# Designing a minibinder against a DUF1963 protein

The target is a DUF1963 domain-containing protein from Bacillaceae.

Target sequence: MDYQPVTSGDYRFEKIFSEDIDWEEIVDEENNTELGELYDDLCKDQGHKIGGYPFFTQTDPREWEEKYQQHDILLLQIDTDDSLNIMWGDSGVANFFIKKEDLLNLDFSNVIYNWDCY

Starting binder: SVTVAEIREKIQRFLERLLEAARNARSPEDVRRRVLEVQQEFVRDLSPEERRLARAYFREMIERQ

The predicted pose of the binder on its target:
């Protein structure tokens, strides 16, 4: 069982963490690595996954789109993957979100789909 | 009878088919269409007992988030 902490791309991220955290602080001088980059690497936010929290190349659409406000569950994330010949524009990512109630009823008729790229 | 292991395998295959849909698609909109087809097939092929077990599986998934 892989535990998945909230990813930095999820629109709720800043509400969960203290405003005092300097995510741009350099924590590995040799590689010029920022704290946020280390956090994202540890979260494994990119890649293909089911459940957990999403990665976006742009802004999480659930922040501003009222029709997405209850789609809390990441059903599937599909990333660009050369080994599977999957490409979302310029190295982008796709996400499918579903409401909790819909998933518990096996109702996939209102799944929302978002993809973005650089 | 249907076991938890059997439904987990069906769910894993469902997810693999979703990835294959992305691989075979010619555009982002085509991905949406293919994914919808895979989702509909998954639900259609579940027996009443398999539906019950799948709901339990997803309930546990939600609770662990």
């Amino acid at each position: 069982m892989d535990y998945q902490p909230v990813t930095s791309g999820d629109y709720r991220f800043e509400k969960i963490f203290s405003e005092d955290i300097d995510w741009e602080e350099i924590v590995d001088e040799e590689n010029n690595t920022e704290l946020g980059e280390l956090y994202d690497d540890l979260c494994k936010d990119q890649g293909h996954k089911i459940g957990g929290y999403p990665f976006f190349t742009q802004t999480d659409p659930r922040e501003w789109e009222e029709k997405y406000q209850q789609h809390d569950i990441l059903l599937l994330q599909i990333d660009t993957d050369d080994s599977l010949n999957i490409m979302w524009g310029d190295s982008g990512v796709a996400n499918f979100f579903i409401k909790k109630e819909d998933l518990l009823n096996l109702d996939f008729s209102n799944v929302i789909y978002n993809w973005d790229c650089y | 009878s249907v076991t938890v292991a059997e439904i987990r395998e069906k769910i894993q295959r469902f997810l693999e088919r979703l990835l294959e849909a992305a691989r075979n698609a010619r555009s982002p909109e085509d991905v949406r269409r293919r994914v919808l087809e895979v989702q509909q097939e998954f639900v259609r092929d579940l027996s009443p007992e398999e539906r019950r077990l799948a709901r339990a599986y997803f309930r546990e998934m939600i609770e662990r988030q």

All structures and binding effects here are computed, not measured.

## Design 1

Problem: What does Val35Ile + Arg59Ile + Met61Leu do to the interaction?

Solution: It is predicted to loosen it, so the starting binder remains the template for further changes. In helix 2, Ile35 adds target Leu76 to its Phe96 contact. In helix 3, Ile59 keeps target Leu104 and Leu61 meets Met1, but binder Arg55 loses Leu106, possibly offsetting the gains.

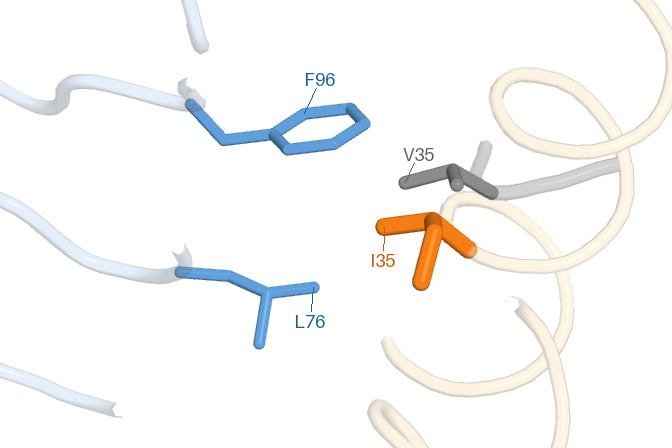
Val35Ile beside target Leu76 and Phe96, with the old side chain gray, the new orange and the target blue. Throughout, dashed lines are the polar contacts of just the one model drawn; only those that persist from model to model count as bonds in the text.

## Design 2

Problem: How does Val43Lys + Ile62Leu affect binding strength?

Solution: Predicted strength decreases. Leu62 keeps isoleucine's target partners, but Lys43 gives up valine's contact with target Phe108 and only grazes Leu106. A charge may suit this hydrophobic patch poorly.

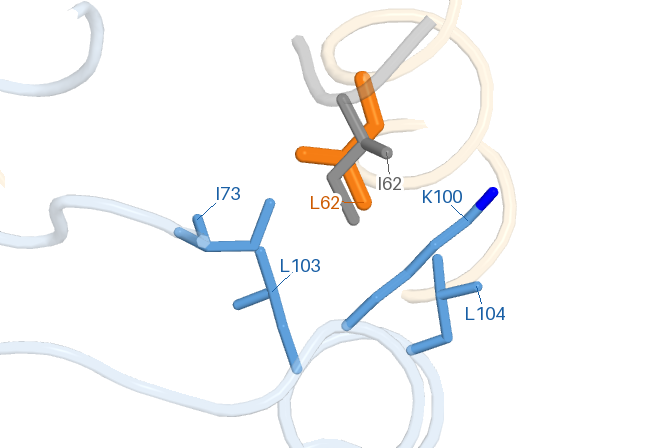
Ile62Leu with target Ile73, Lys100, Leu103 and Leu104.

## Design 3

Problem: Does Phe14Tyr + Arg64Val make the binder stick better?

Solution: No, predicted binding stays roughly level. Tyr14 weakens helix 1's contact with target Phe108, while Val64 keeps Met1, adds Asp2 and forms a backbone hydrogen bond with Gln4. The effects may cancel.

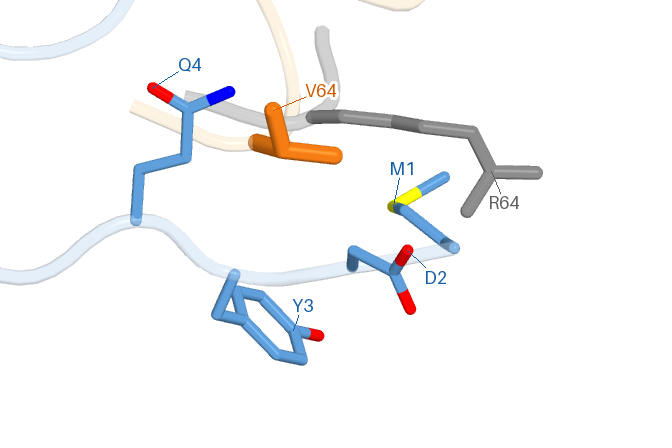
Arg64Val with target Met1, Asp2, Tyr3 and Gln4.

## Design 4

Problem: What happens to the interaction with Arg23Asn + Arg51Glu?

Solution: Nothing notable; the modelled interaction holds. The shorter Asn23 largely withdraws from target Leu84. Glu51 still lies against target Leu106 despite the charge reversal, suggesting neither arginine is essential.

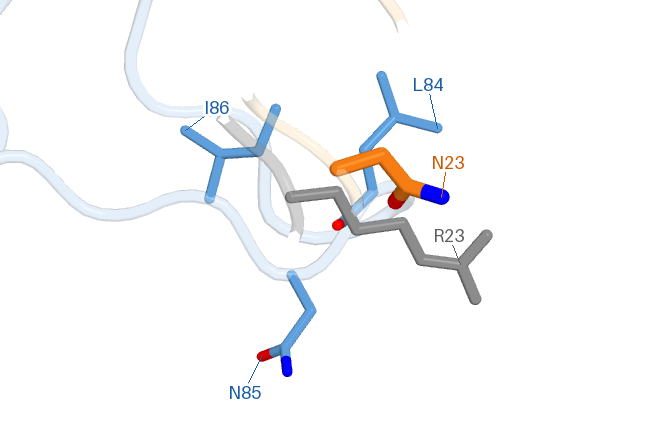
Arg23Asn with target Leu84, Asn85 and Ile86.

## Design 5

Problem: Identify the impact of Leu15Met + Leu46Asp + Met61Ala on binding strength.

Solution: Computed strength falls. Met15 retains target Ile50, but Asp46, in a loop, loses a light touch on Leu106, and Ala61 loses those on Ile50, Ile73 and Leu103. Even marginal hydrophobic contacts may matter.

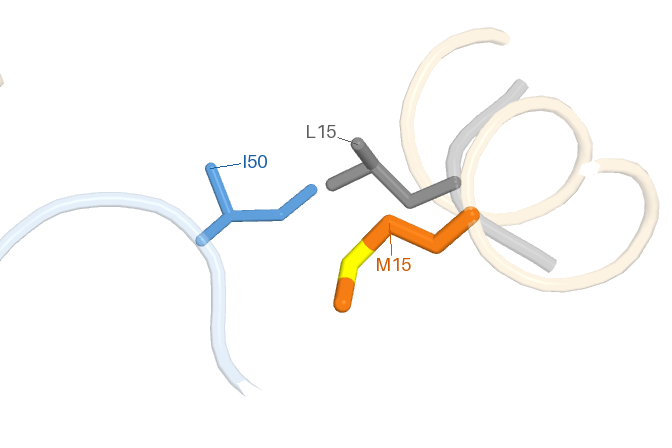
Leu15Met beside target Ile50.

## Design 6

Problem: Would Arg23Tyr + Gln39Val + Ala54Lys improve binding?

Solution: No, it is expected to stay about the same. Tyr23 covers target Ile86 as well as Leu84, Val39 keeps Phe108, and Lys54 keeps Leu106. Binder Arg51 and Arg55 gain hydrogen bonds to target Asn105, without evident benefit.

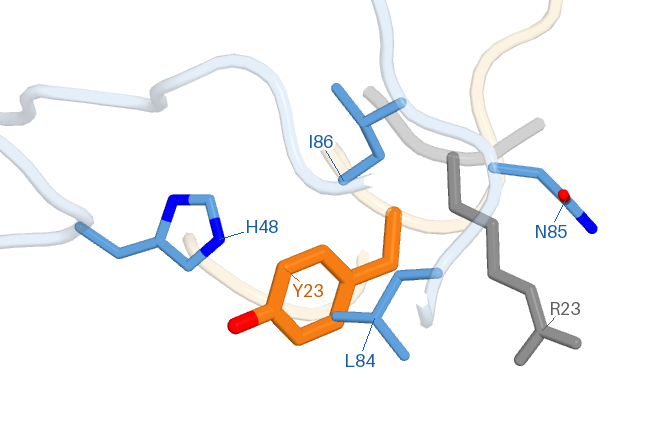
Arg23Tyr with target His48, Leu84, Asn85 and Ile86.

## Design 7

Problem: Say what Leu19Met + Arg55Phe + Arg59Tyr does to the interaction.

Solution: The predicted interaction loosens, although Met19 reaches beyond target His48 to Leu76 and Ile78. Phe55 moves from target Leu106 to Leu104, which Tyr59 also touches. These rings may fit less well than flexible arginines.

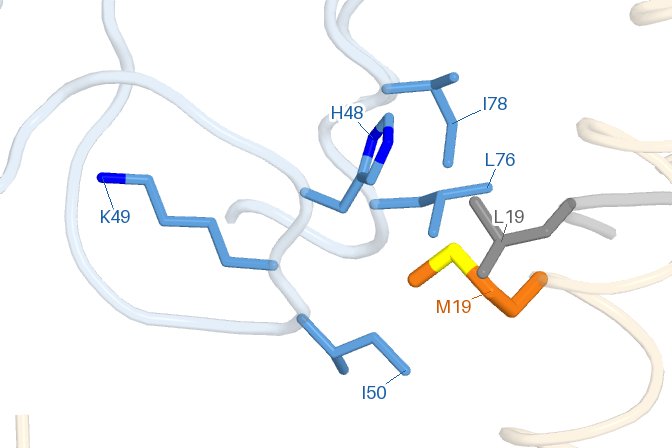
Leu19Met with target His48, Ile50, Leu76 and Ile78.

## Design 8

Problem: What is the effect of Leu19Phe + Arg32Gln on binding strength?

Solution: Predicted strength is essentially unaffected. Phe19 keeps target His48 and adds Ile78 and Leu84, while Gln32 preserves the Tyr113 contact. There seems to be room for a ring at 19, but little reward.

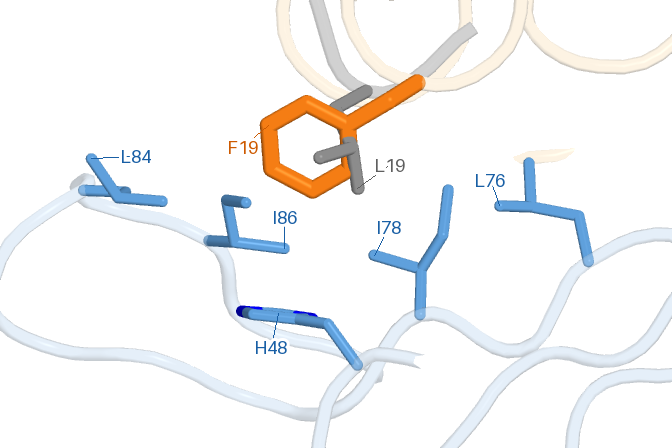
Leu19Phe with target His48, Ile78 and Leu84.

## Design 9

Problem: Does Leu15Trp + Arg32Val + Arg51Leu help the binder stick?

Solution: No, it makes modelled binding worse. The positions keep their respective target partners, Ile50, Tyr113 and Leu106, so the contacts leave the decline unexplained.

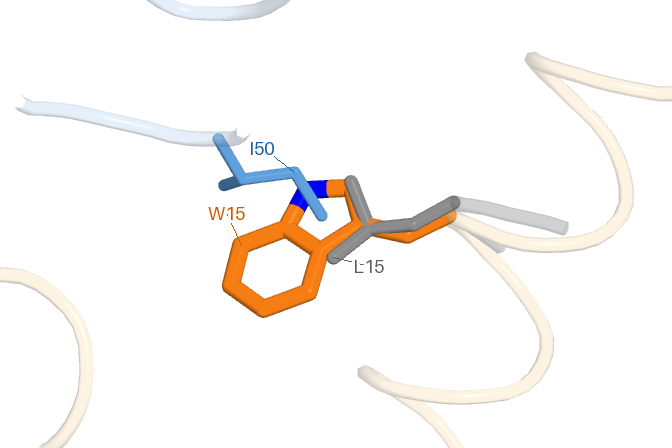
Leu15Trp beside target Ile50.

## Design 10

Problem: What does Arg51Ile + Gln65His do to the interaction?

Solution: It loosens the computed interaction. Ile51 stays against target Leu106, and the terminal His65 trades Gly51 for Gly52, hydrogen-bonding to its backbone. No obvious contact loss accounts for this, though position 51 may prefer a polar tip.

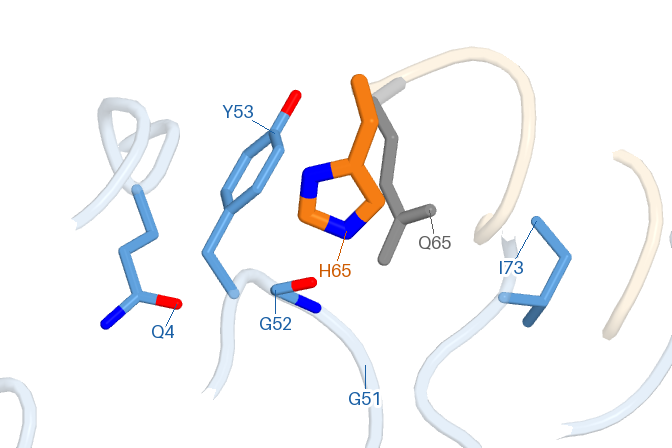
Gln65His with target Gly51, Gly52 and Tyr53.

## Design 11

Problem: How does binding strength respond to Arg23Gln + Val31Ala + Gln39Ser?

Solution: It is predicted to hold. Gln23 shifts from target Leu84 to Ile86, and Ser39 keeps Phe108. The small Ala31 leaves target Trp88 and Tyr113, and binder Pro28 loses its backbone hydrogen bond to Tyr113, so this region appears forgiving of trimming.

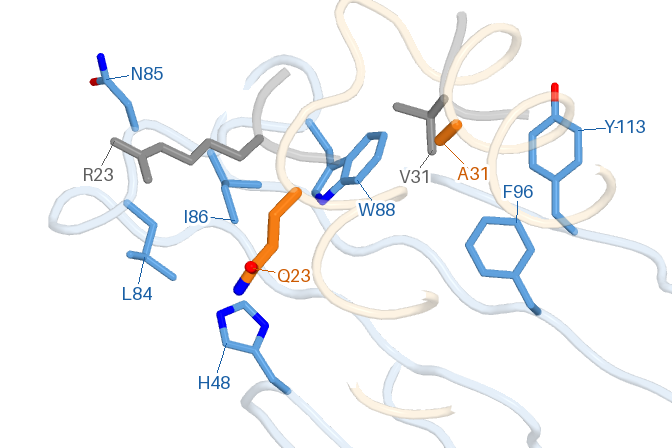
Val31Ala and Arg23Gln with target Leu84, Ile86, Trp88, Phe96 and Tyr113.

## Design 12

Problem: Does Glu16Asp + Arg23Gly make the binder stick better?

Solution: Yes, predicted binding improves greatly, and this becomes the template. Position 16 makes no lasting target contact before or after, and Gly23 only brushes target Leu84, Asn85 and Ile86. Elsewhere, binder Met61 settles against target Ile50 and Gly51. Removing the side chain at 23 may let the binder seat better, but neither change is tested alone.

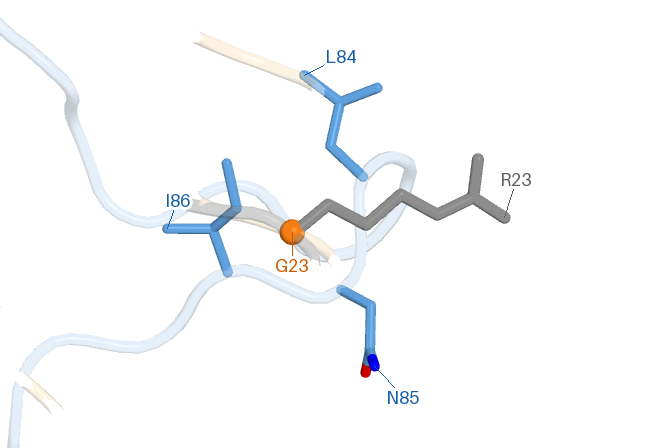
Arg23Gly with target Leu84, Asn85 and Ile86.

## Design 13

Problem: What happens to the interaction with Val43Tyr + Gln65His?

Solution: It is predicted to loosen sharply. Tyr43 exchanges target Phe108 for Leu106. In this template, Gln65 hydrogen-bonds to the target's Gly52 backbone and rests against Tyr53; His65 loses the bond and only skims both. Either ring may fit poorly.

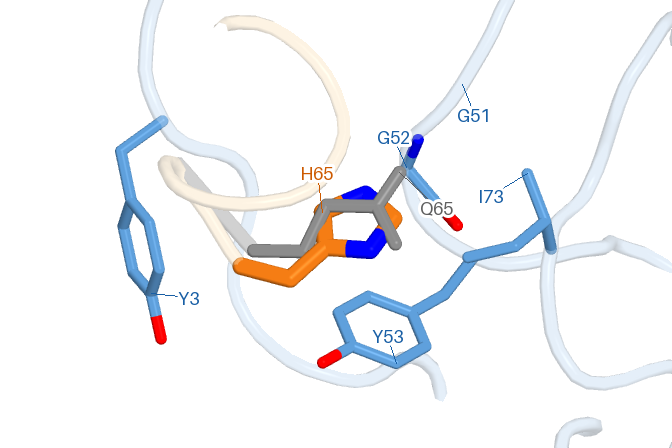
Gln65His with target Tyr3, Gly52, Tyr53 and Ile73.

## Design 14

Problem: Identify the impact of Phe58Val + Met61Gln on binding strength.

Solution: Modelled strength drops steeply. Val58 keeps target Leu103 but loses Leu106, as do binder Arg51 and Ala54. Polar Gln61 leaves target Ile50 and Gly51 and hardly reaches Met1. New hydrogen bonds to target Asn105 apparently cannot replace this hydrophobic packing.

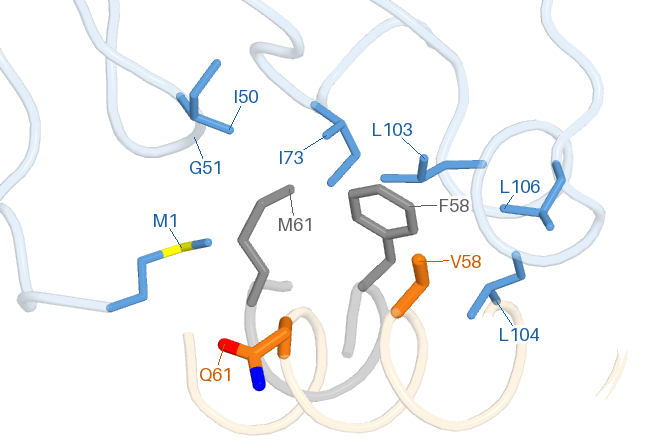
Phe58Val and Met61Gln with target Met1, Ile50, Gly51, Leu103 and Leu106.

## Design 15

Problem: Would Leu15Phe + Val31Tyr improve binding?

Solution: No, it is expected to become far worse. Phe15 adds target Leu75 to Ile50, but Tyr31 swaps Trp88 for Phe96, and binder Ala22 loses target Ile86. The added bulk may push the binder out of position.

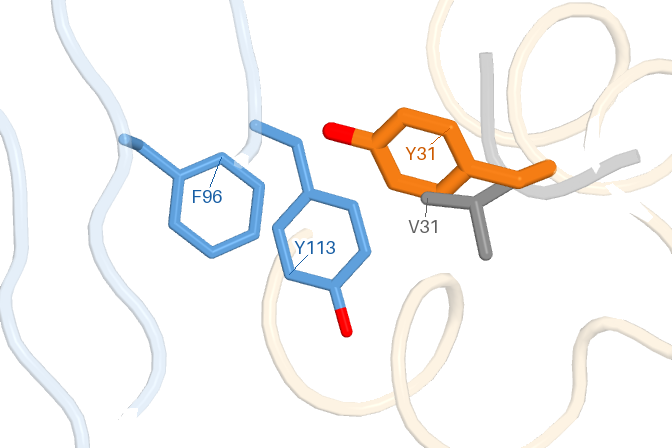
Val31Tyr with target Phe96 and Tyr113, the old binder overlaid on the new pose.

## Design 16

Problem: Say what Arg32Glu + Leu36Glu + Gln39Met does to the interaction.

Solution: It tightens the predicted interaction, and this becomes the template. Glu32 keeps target Tyr113, Glu36 drops a faint Phe108 contact, and Met39 spans Leu75 and Phe108. Binder Val43 also gains target Leu106, and binder Glu60 gains Met1. Methionine's long nonpolar chain plausibly suits this patch, though its contribution is not isolated.

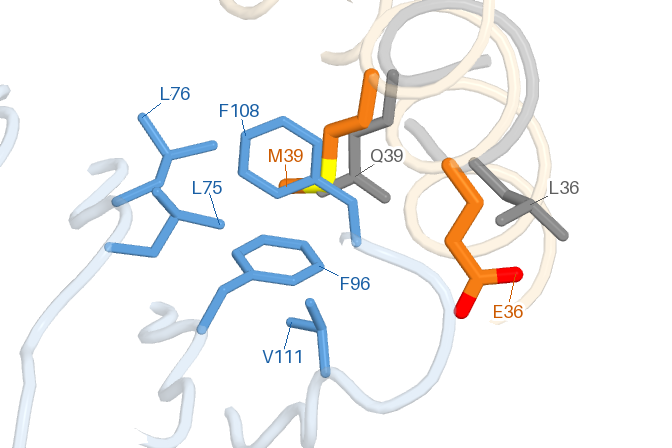
Gln39Met and Leu36Glu with target Leu75, Phe96 and Phe108.

## What the target wants

Design 16 is the best overall, with predicted binding far better than the start. It carries Glu16Asp + Arg23Gly + Arg32Glu + Leu36Glu + Gln39Met.

Final binder: SVTVAEIREKIQRFLDRLLEAAGNARSPEDVERRVEEVMQEFVRDLSPEERRLARAYFREMIERQ

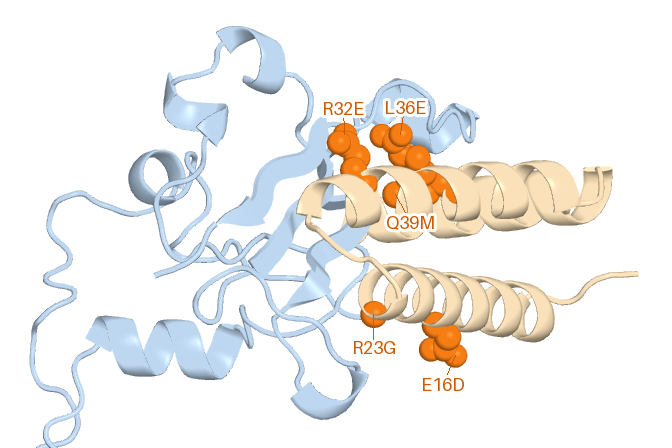
The final complex, target pale blue and binder pale orange, with side chains that differ from the start as orange spheres.

The predictions favor well-fitted hydrophobic side chains along all three helices, though every design combines changes, leaving individual preferences inferred. Binder Leu15 and Met61 cover target Ile50, while binder Leu19 and Ala22 meet target Ile78. Compact Val31 suits target Trp88, and Met39 and Val43 suit target Phe108. In helix 3, Phe58 and Ile62 cover the target's Leu103, Leu104 and Leu106 patch.

The predictions also favor glycine at binder position 23, alongside Asp16, and Gln65 bonding to the target's Gly52 backbone. Long polar side chains serve at 32, 51, 55 and 59. They argue against large rings at 15, 31, 43 and 65, lysine at 43, shrinking Phe58 and replacing Met61. Extra contacts alone do not ensure better predicted binding.